# Fitting a minibinder to an MmyB-like ligand binding domain

The surface covered by the binder was a patch of hydrophobic strand residues, bordered by loops and short helices bearing prolines and charged side chains. It belonged to an MmyB-like transcription regulator ligand binding domain-containing protein from Actinomycetes.

Target sequence: MPAVPALLLGRRNDVLAWNPLGHALLAGHLAPSAPERPDTRPNQLRLLFLDPHTRELYRDWADEAALAVASMRYVAARYPDDRLLAELVGDLSINSPEFARLWARHDVRLCSSGTKRLHHPHVGDLDLHYEVLHLPDSHGQRLLTHTAAAGSPSADALRLLH

Starting binder, 71 residues: SLSKQLKVLAYLFASAYYQKKGKKKEAKKYVKLAEKVDKEAFEEFKKFNGFSVASDEEEFKKLLEYLKKAR

Backbone model:
């Protein structure tokens, strides 16, 4: 069984948990304990749009950004009274013209799987399959996993992360 | 299957949550549940000790309720 970087995301894309590989893959520049306290807890949307390390991590950042905003539009439509979600959207719109532009498009997507192309600062390029488990009783929580094809260069790169 | 691997991961996240809360019996229960679902996946994920979890109990209630139903 290959190594599986994994994250638990809240409704608003806060990182509620990660395994060591999930941390190393997506946010290795942050402390491994960052999710443990509200004041250090990462948010994947904020990282994607406001963090230079995360911006450089995605070889197809524009596609990743568009998908992330469309996914958040789906959440916003389902939870229209979530004030913390409205605050997050407002903060991102003020601080990122790219976010504001994508949000105004009103694209809506629910995505369960796909491919991410990464340029990792320590192990180089990774082509990973991701899977999303939407937890139906959790009010928007998602378990996100990443895998590489067996025997591929990406599988070798994942092994080097730990 | 992928769903079994995802259940293993969810149980290990639940175990890490209870360990952070000092509830060692509950943490061990979820370790055993994870192993029972898929021993091969469990052994691979066990190699990567040091899961980090949010301490906010409200955020984990939904995961715990899902896992109780899935048992």
């Amino acid at each position: 069984m290959p190594a599986v970087p994994a994250l638990l995301l809240g409704r608003r894309n806060d990182v509620l948990a990660w395994n060591p590989l999930g941390h190393a893959l997506l946010a290795g520049h942050l402390a491994p304990s960052a999710p443990e306290r509200p004041d250090t807890r990462p948010n994947q949307l904020r990282l994607l749009f406001l963090d230079p390390h995360t911006r450089e991590l995605y070889r197809d950042w524009a596609d990743e950004a568009a998908l992330a905003v469309a996914s958040m539009r789906y959440v916003a439509a389902r939870y229209p009274d979530d004030r913390l979600l409205a605050e997050l959207v407002g903060d991102l719109s003020i601080n990122s013209p790219e976010f504001a532009r994508l949000w105004a498009r009103h694209d809506v997507r629910l995505c369960s799987s796909g491919t991410k192309r990464l340029h990792h600062p320590h192990v180089g390029d990774l082509d990973l399959h991701y899977e999303v488990l939407h937890l139906p009783d959790s009010h928007g929580q998602r378990l996100l996993t990443h895998t590489a094809a067996a025997g591929s260069p990406s599988a070798d790169a994942l092994r080097l992360l730990h | 299957s992928l769903s079994k691997q995802l259940k293993v991961l969810a149980y290990l996240f639940a175990s890490a949550y209870y360990q952070k809360k000092g509830k060692k019996k509950e943490a061990k229960k979820y370790v055993k549940l994870a192993e029972k679902v898929d021993k091969e996946a469990f052994e691979e994920f066990k190699k990567f000790n040091g899961f980090s979890v949010a301490s906010d109990e409200e955020e984990f209630k939904k995961l715990l309720e899902y896992l109780k139903k899935a048992r």

All structures and binding effects here were computed, not measured, and may be mistaken.

The binder's helix 1 lay across target Ala6, Ala17, Trp18 and Leu143. In its central loop, Ser52 and Ala54 paired their backbones with target Trp18 and Leu16, while helix 4 followed the target loop from Leu135 to Gln141. Each mutant was made from, and compared with, the best design so far, called the reference.

## The central loop and its flanking helices

The mutant carrying F13V and S52L was predicted to bind far worse than the starting design. Binder Phe13 had rested on target Ala6, Ala17, Trp18 and Leu143, and Ser52 had hydrogen-bonded to target Trp18, Pro32 and Glu36. No reliable complex emerged. Valine may have underfilled the patch, or leucine may have disrupted the loop's polar contacts.

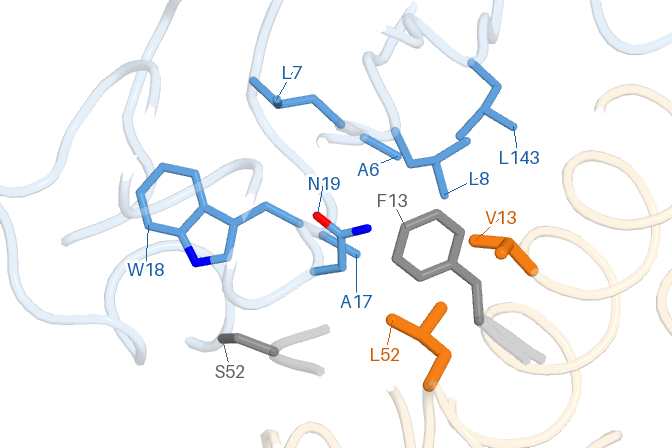
F13V and S52L near target Ala6, Ala17, Trp18 and Leu143, with old side chains gray, new ones orange and target residues blue. Dashes in these pictures mark polar contacts in a single prediction; the text counts only contacts that most of the models share.

With E40A and E59M, computed binding went down. Binder position 40 still only grazed target Met1, and Met59 kept the glutamate's packing on target Leu16 and backbone hydrogen bond to Gln141. Helix 4 gained some packing, while binder Phe48 lost target His162. These shifts did not clearly explain the decline.

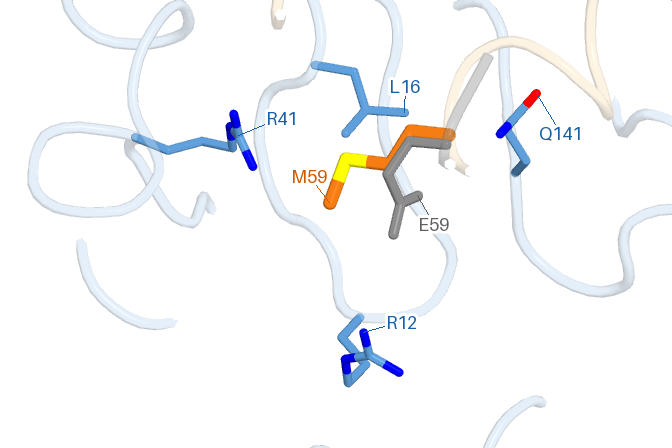
E59M beside target Arg12, Leu16, Arg41 and Gln141.

Combining G50L, F51V and A54Y made the modelled interaction much weaker. Binder Gly50 had skirted target Pro20, Phe51 had covered Asn19 and Pro20, and Ala54 had sat against Leu16. The mutant could not be placed with confidence. Lost glycine flexibility, lost aromatic packing and crowding at position 54 were all plausible causes.

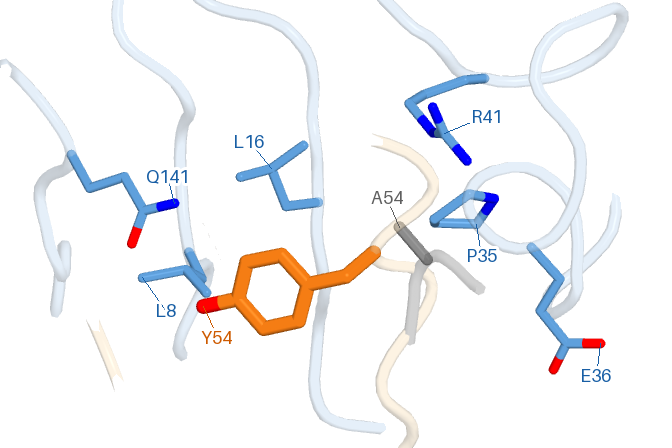
A54Y laid onto the reference pose, near target Leu16, Pro35, Glu36 and Arg41.

The edits L2K, F48E and S52D came out behind in the prediction. Binder Leu2 had touched target Glu131, and Phe48 had packed against Ala3, Pro20 and His162. The new binding mode was uncertain, but Glu48 probably suited that packing poorly, and Asp52 may have been repelled by target Glu36, a partner of the old serine.

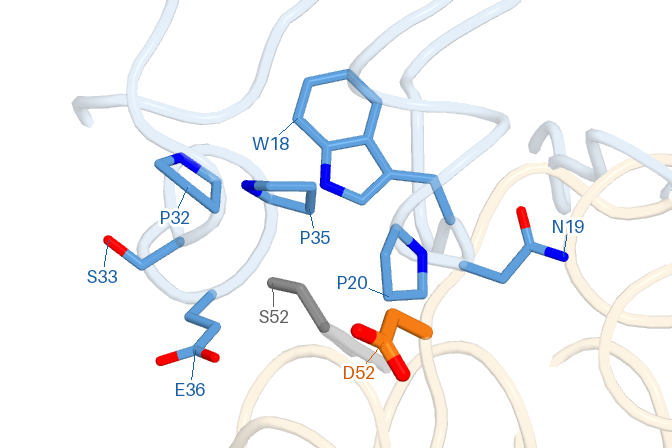
S52D superimposed on the reference pose, with target Trp18, Pro32 and Glu36.

## The strands and their polar rim

A mutant with L6D, A54T and K62F was expected to be a much stronger binder, and it became the reference. Binder Thr54 kept the backbone pairing and packing with target Leu16 and added a hydrogen bond to Arg41, as a small hydroxyl-bearing residue can. Binder Phe62 extended the lysine's packing on target Ser138 and His139 to Gln141, to which binder Glu59 gained a hydrogen bond.

Binder Asp6 retained target Leu143 but gave up Leu133 and Thr145. Binder Leu2 shifted from target Glu131 to Leu133, and Ser52 lost its bond to Glu36. The gains at positions 54 and 62 may have outweighed a cost at 6, but no edit was tested alone.

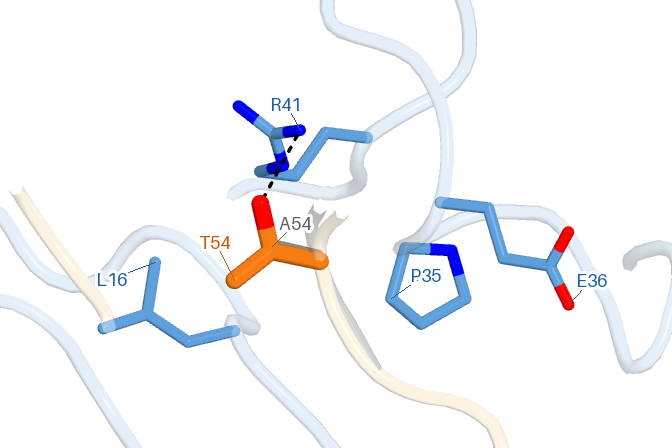
A54T among target Leu16, Pro35, Glu36 and Arg41.

Adding F48T and F60Y to this reference sent computed binding sharply down. Binder Phe48 had leaned on target Pro20 and His162, and Phe60 on Leu8. The mutant had no dependable placement. Threonine may have been too short, or the tyrosine hydroxyl unwelcome beside a leucine.

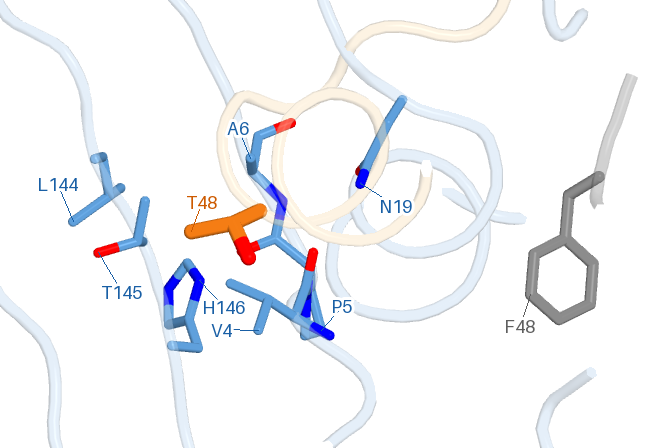
F48T laid onto the reference pose, with target Val4, Pro5, Ala6, Asn19 and Thr145.

S52M, V53Q and F62T together were predicted to bind much worse. They replaced the binder's small serine at target Trp18 and Pro32, its valine on Ala17, and its ring against Ser138, His139 and Gln141. Without a trustworthy structure, a crowded loop and reduced helix 4 packing remained only possible explanations.

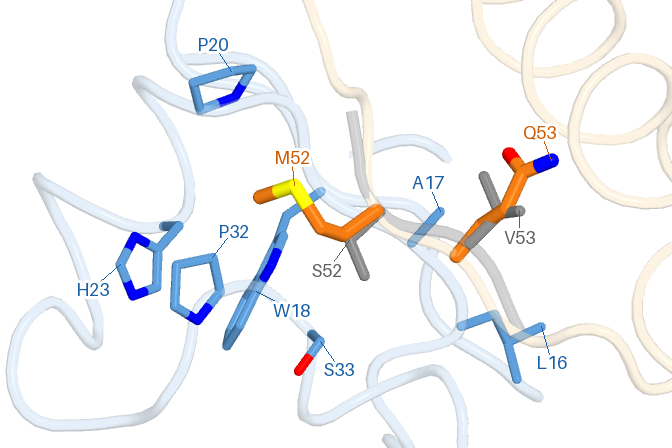
S52M and V53Q near target Leu16, Ala17, Trp18 and Pro32.

The pair F51Y and S55D came out ahead in the prediction, and both edits were carried forward. Binder Tyr51 covered target Asn19 and Pro20 as phenylalanine had. Binder Asp55 kept the backbone pairing with target Glu36, packed against it and formed a salt bridge with Arg41. That charge pairing was the likelier source of the gain, though the tyrosine may have contributed.

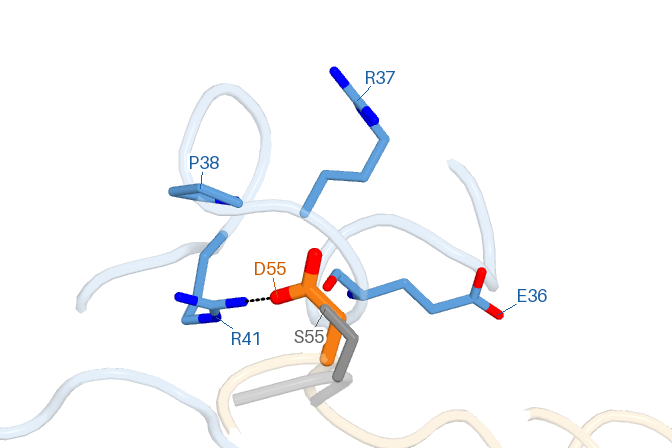
S55D beside target Glu36, Arg37, Pro38 and Arg41.

## The helix 1 face and the neighbouring loop

With L9Y and A70Q, the modelled interaction became far weaker. Binder Leu9 had fitted against target Val4 and Ala6. Tyr9 instead met target Pro2, Ala3 and Val4 and hydrogen-bonded to Asn19, with the binder sitting differently. Position 70 made no lasting contact in either design, suggesting that the larger ring at 9 did not fit the original arrangement.

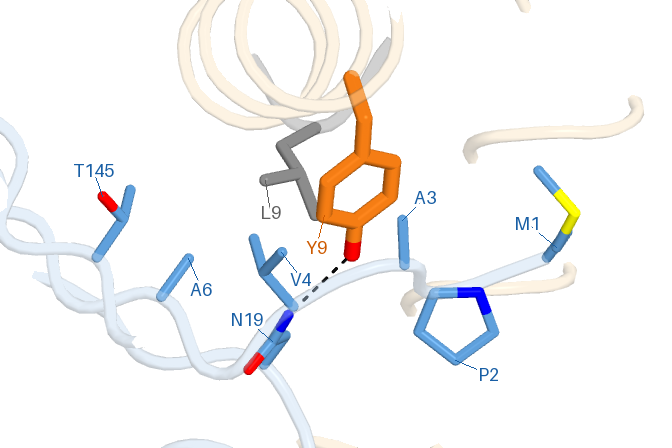
L9Y among target Pro2, Ala3, Val4, Ala6 and Asn19.

The Q5E and T54L mutant was expected to be a much weaker binder. Binder Gln5 had touched target Met1, while Thr54 had engaged Leu16 and Arg41. No convincing complex was found. Leucine lacks threonine's hydroxyl and, like the earlier tyrosine, may have been too bulky here, although the new charge at position 5 could also have mattered.

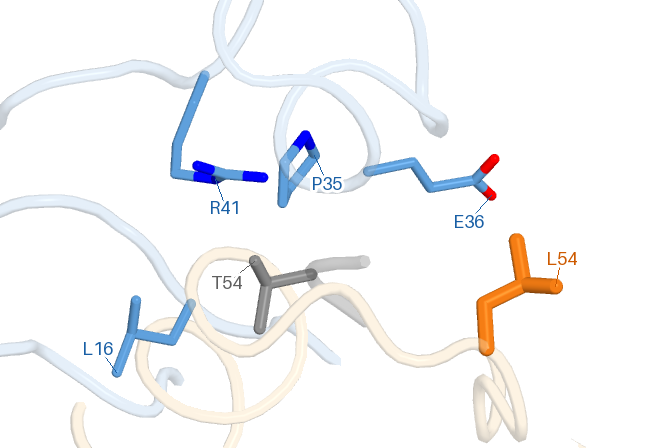
T54L superimposed on the reference pose, with target Leu16, Pro35, Glu36 and Arg41.

N49T and G50Y left computed binding about unchanged, so the reference stayed. Both original binder residues had only brushed the target near Pro20. Thr49 made no persistent contact, and Tyr50 reached target Pro32 without evident benefit. Glycine was therefore apparently not essential at position 50.

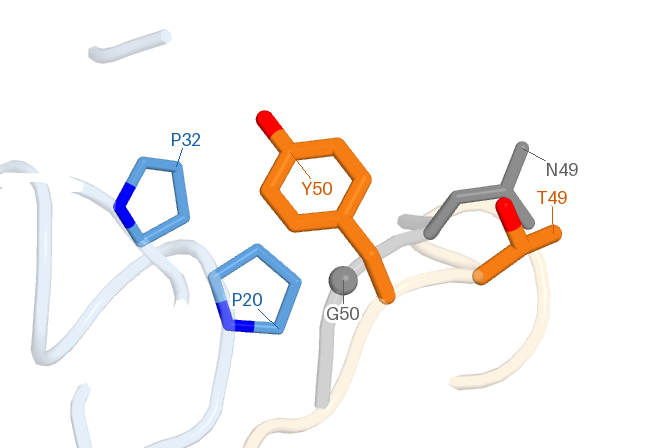
G50Y and N49T near target Pro20 and Pro32.

The mutant with L2I and A10L was predicted to bind better and became the reference. Binder Ile2 stayed on target Leu133, while Leu10 reached Leu143 from a position where alanine had made no stable contact. The longer side chain plausibly filled spare hydrophobic space, though its effect was not isolated. Among other shifts, binder Phe13 replaced Phe60 against target Leu8, and binder Phe62 traded packing on target Gln141 for a backbone hydrogen bond to Ser138.

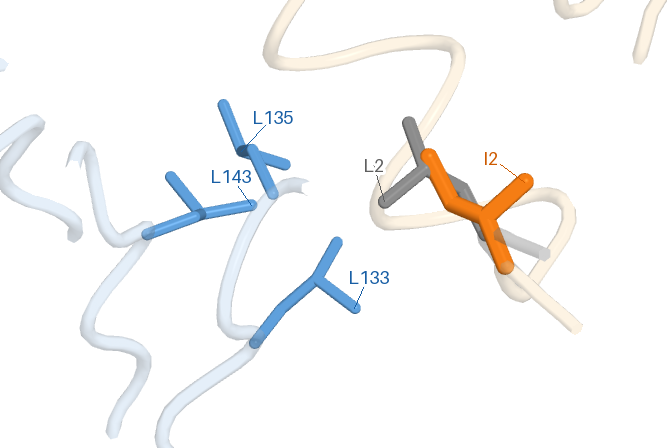
L2I beside target Leu133, Leu135 and Leu143.

## The edge around target Pro20

F45L, F48E and K61Q came out far behind in the prediction. Binder Phe45 had rested on target Val4, and Phe48 on Pro20, Leu21 and His162. Neither replacement held a contact, and the binder adopted another pose. Position 61 had no regular partner before or after, so losing the aromatic rings seemed the likelier cause.

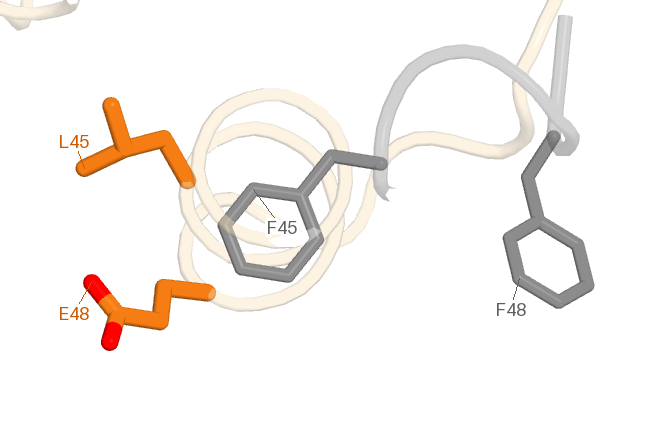
F48E and F45L with the old binder laid onto the new pose, and no target residue near enough to draw.

Computed binding fell steeply with F48I, G50S and D55S. Binder Ile48 kept target Pro20 and His162 but missed Leu21, and Ser50 hardly reached Pro20. Returning binder position 55 to serine preserved backbone pairing with target Glu36 but removed the Arg41 salt bridge. Reduced packing and the missing charge could both have contributed.

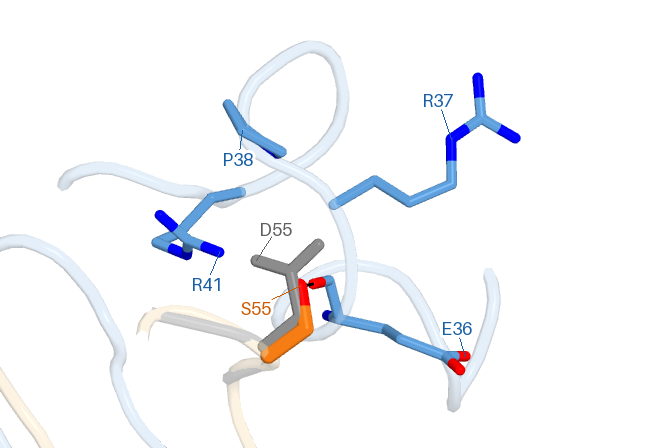
D55S next to target Glu36, Arg37, Pro38 and Arg41.

Pairing F48I with E59D made the modelled interaction much weaker. Binder Ile48 had no sustained contact this time, and Asp59 lost the glutamate's hold on target Leu16 and Gln141. Aspartate has the same charge but is a carbon shorter. Since methionine had kept the Leu16 packing, reach may have mattered at position 59.

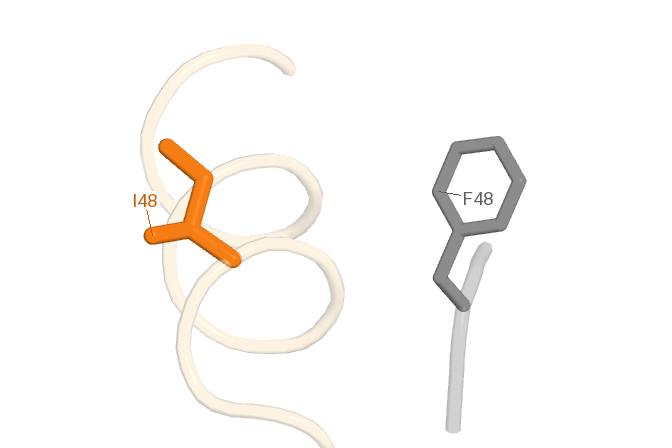
F48I with the old binder superimposed on the new pose, and no target residue within drawing distance.

The mutant combining L9Y and F48E was predicted to bind far worse. In an altered pose, binder Tyr9 left target Ala6 and only grazed Asn19, while Glu48 lost the patch around target Pro20. Both edits had appeared in earlier losing mutants, and their effects could not be separated here.

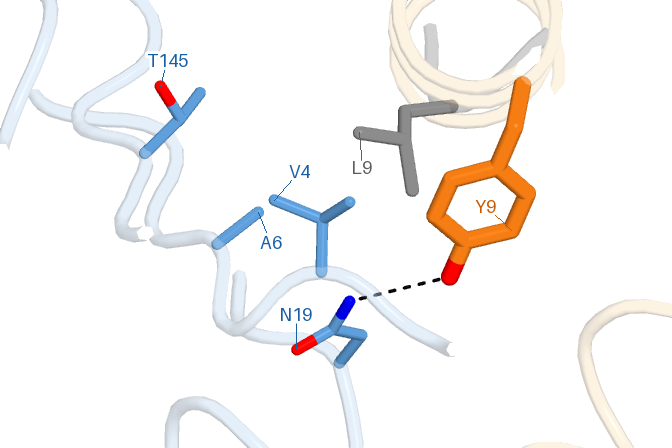
L9Y near target Val4, Ala6, Asn19 and Thr145.

## What this surface wanted from a binder

The best design carried L2I, L6D, A10L, F51Y, A54T, S55D and K62F. It had a confidently modelled interface and was predicted to bind far better than the start.

Final binder: SISKQDKVLLYLFASAYYQKKGKKKEAKKYVKLAEKVDKEAFEEFKKFNGYSVTDDEEEFKFLLEYLKKAR

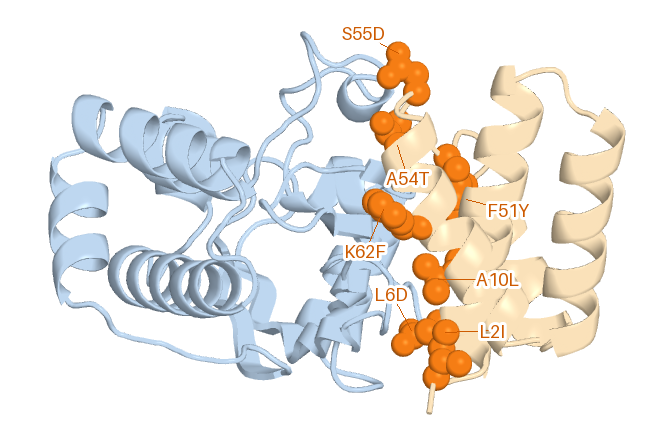
The whole final complex, with the target pale blue, the binder pale orange and side chains that differ from the start as orange spheres.

The predictions favored a binder loop whose backbone paired with target Trp18, Leu16 and Glu36, using small polar residues: serine at 52, threonine at 54 and aspartate at 55. Thr54 and Asp55 also engaged target Arg41.

Around that loop, they favored hydrophobic packing. Binder Ile2, Leu9, Leu10 and Phe13 covered the strands, Phe45 met target Val4, and aromatic rings at 48 and 51 lay against target Pro20. On helix 4, Glu59 reached target Leu16 and Gln141, Phe62 and Tyr66 lined the target loop, and Lys69 paired with target Asp137.

The predictions argued against bulky residues at binder position 54, tyrosine at 9, replacing Ser52 or Glu59, and shrinking Phe13. Every mutant that replaced Phe48 also fell behind. Because edits always came in groups, these preferences were inferences, best supported where different combinations agreed.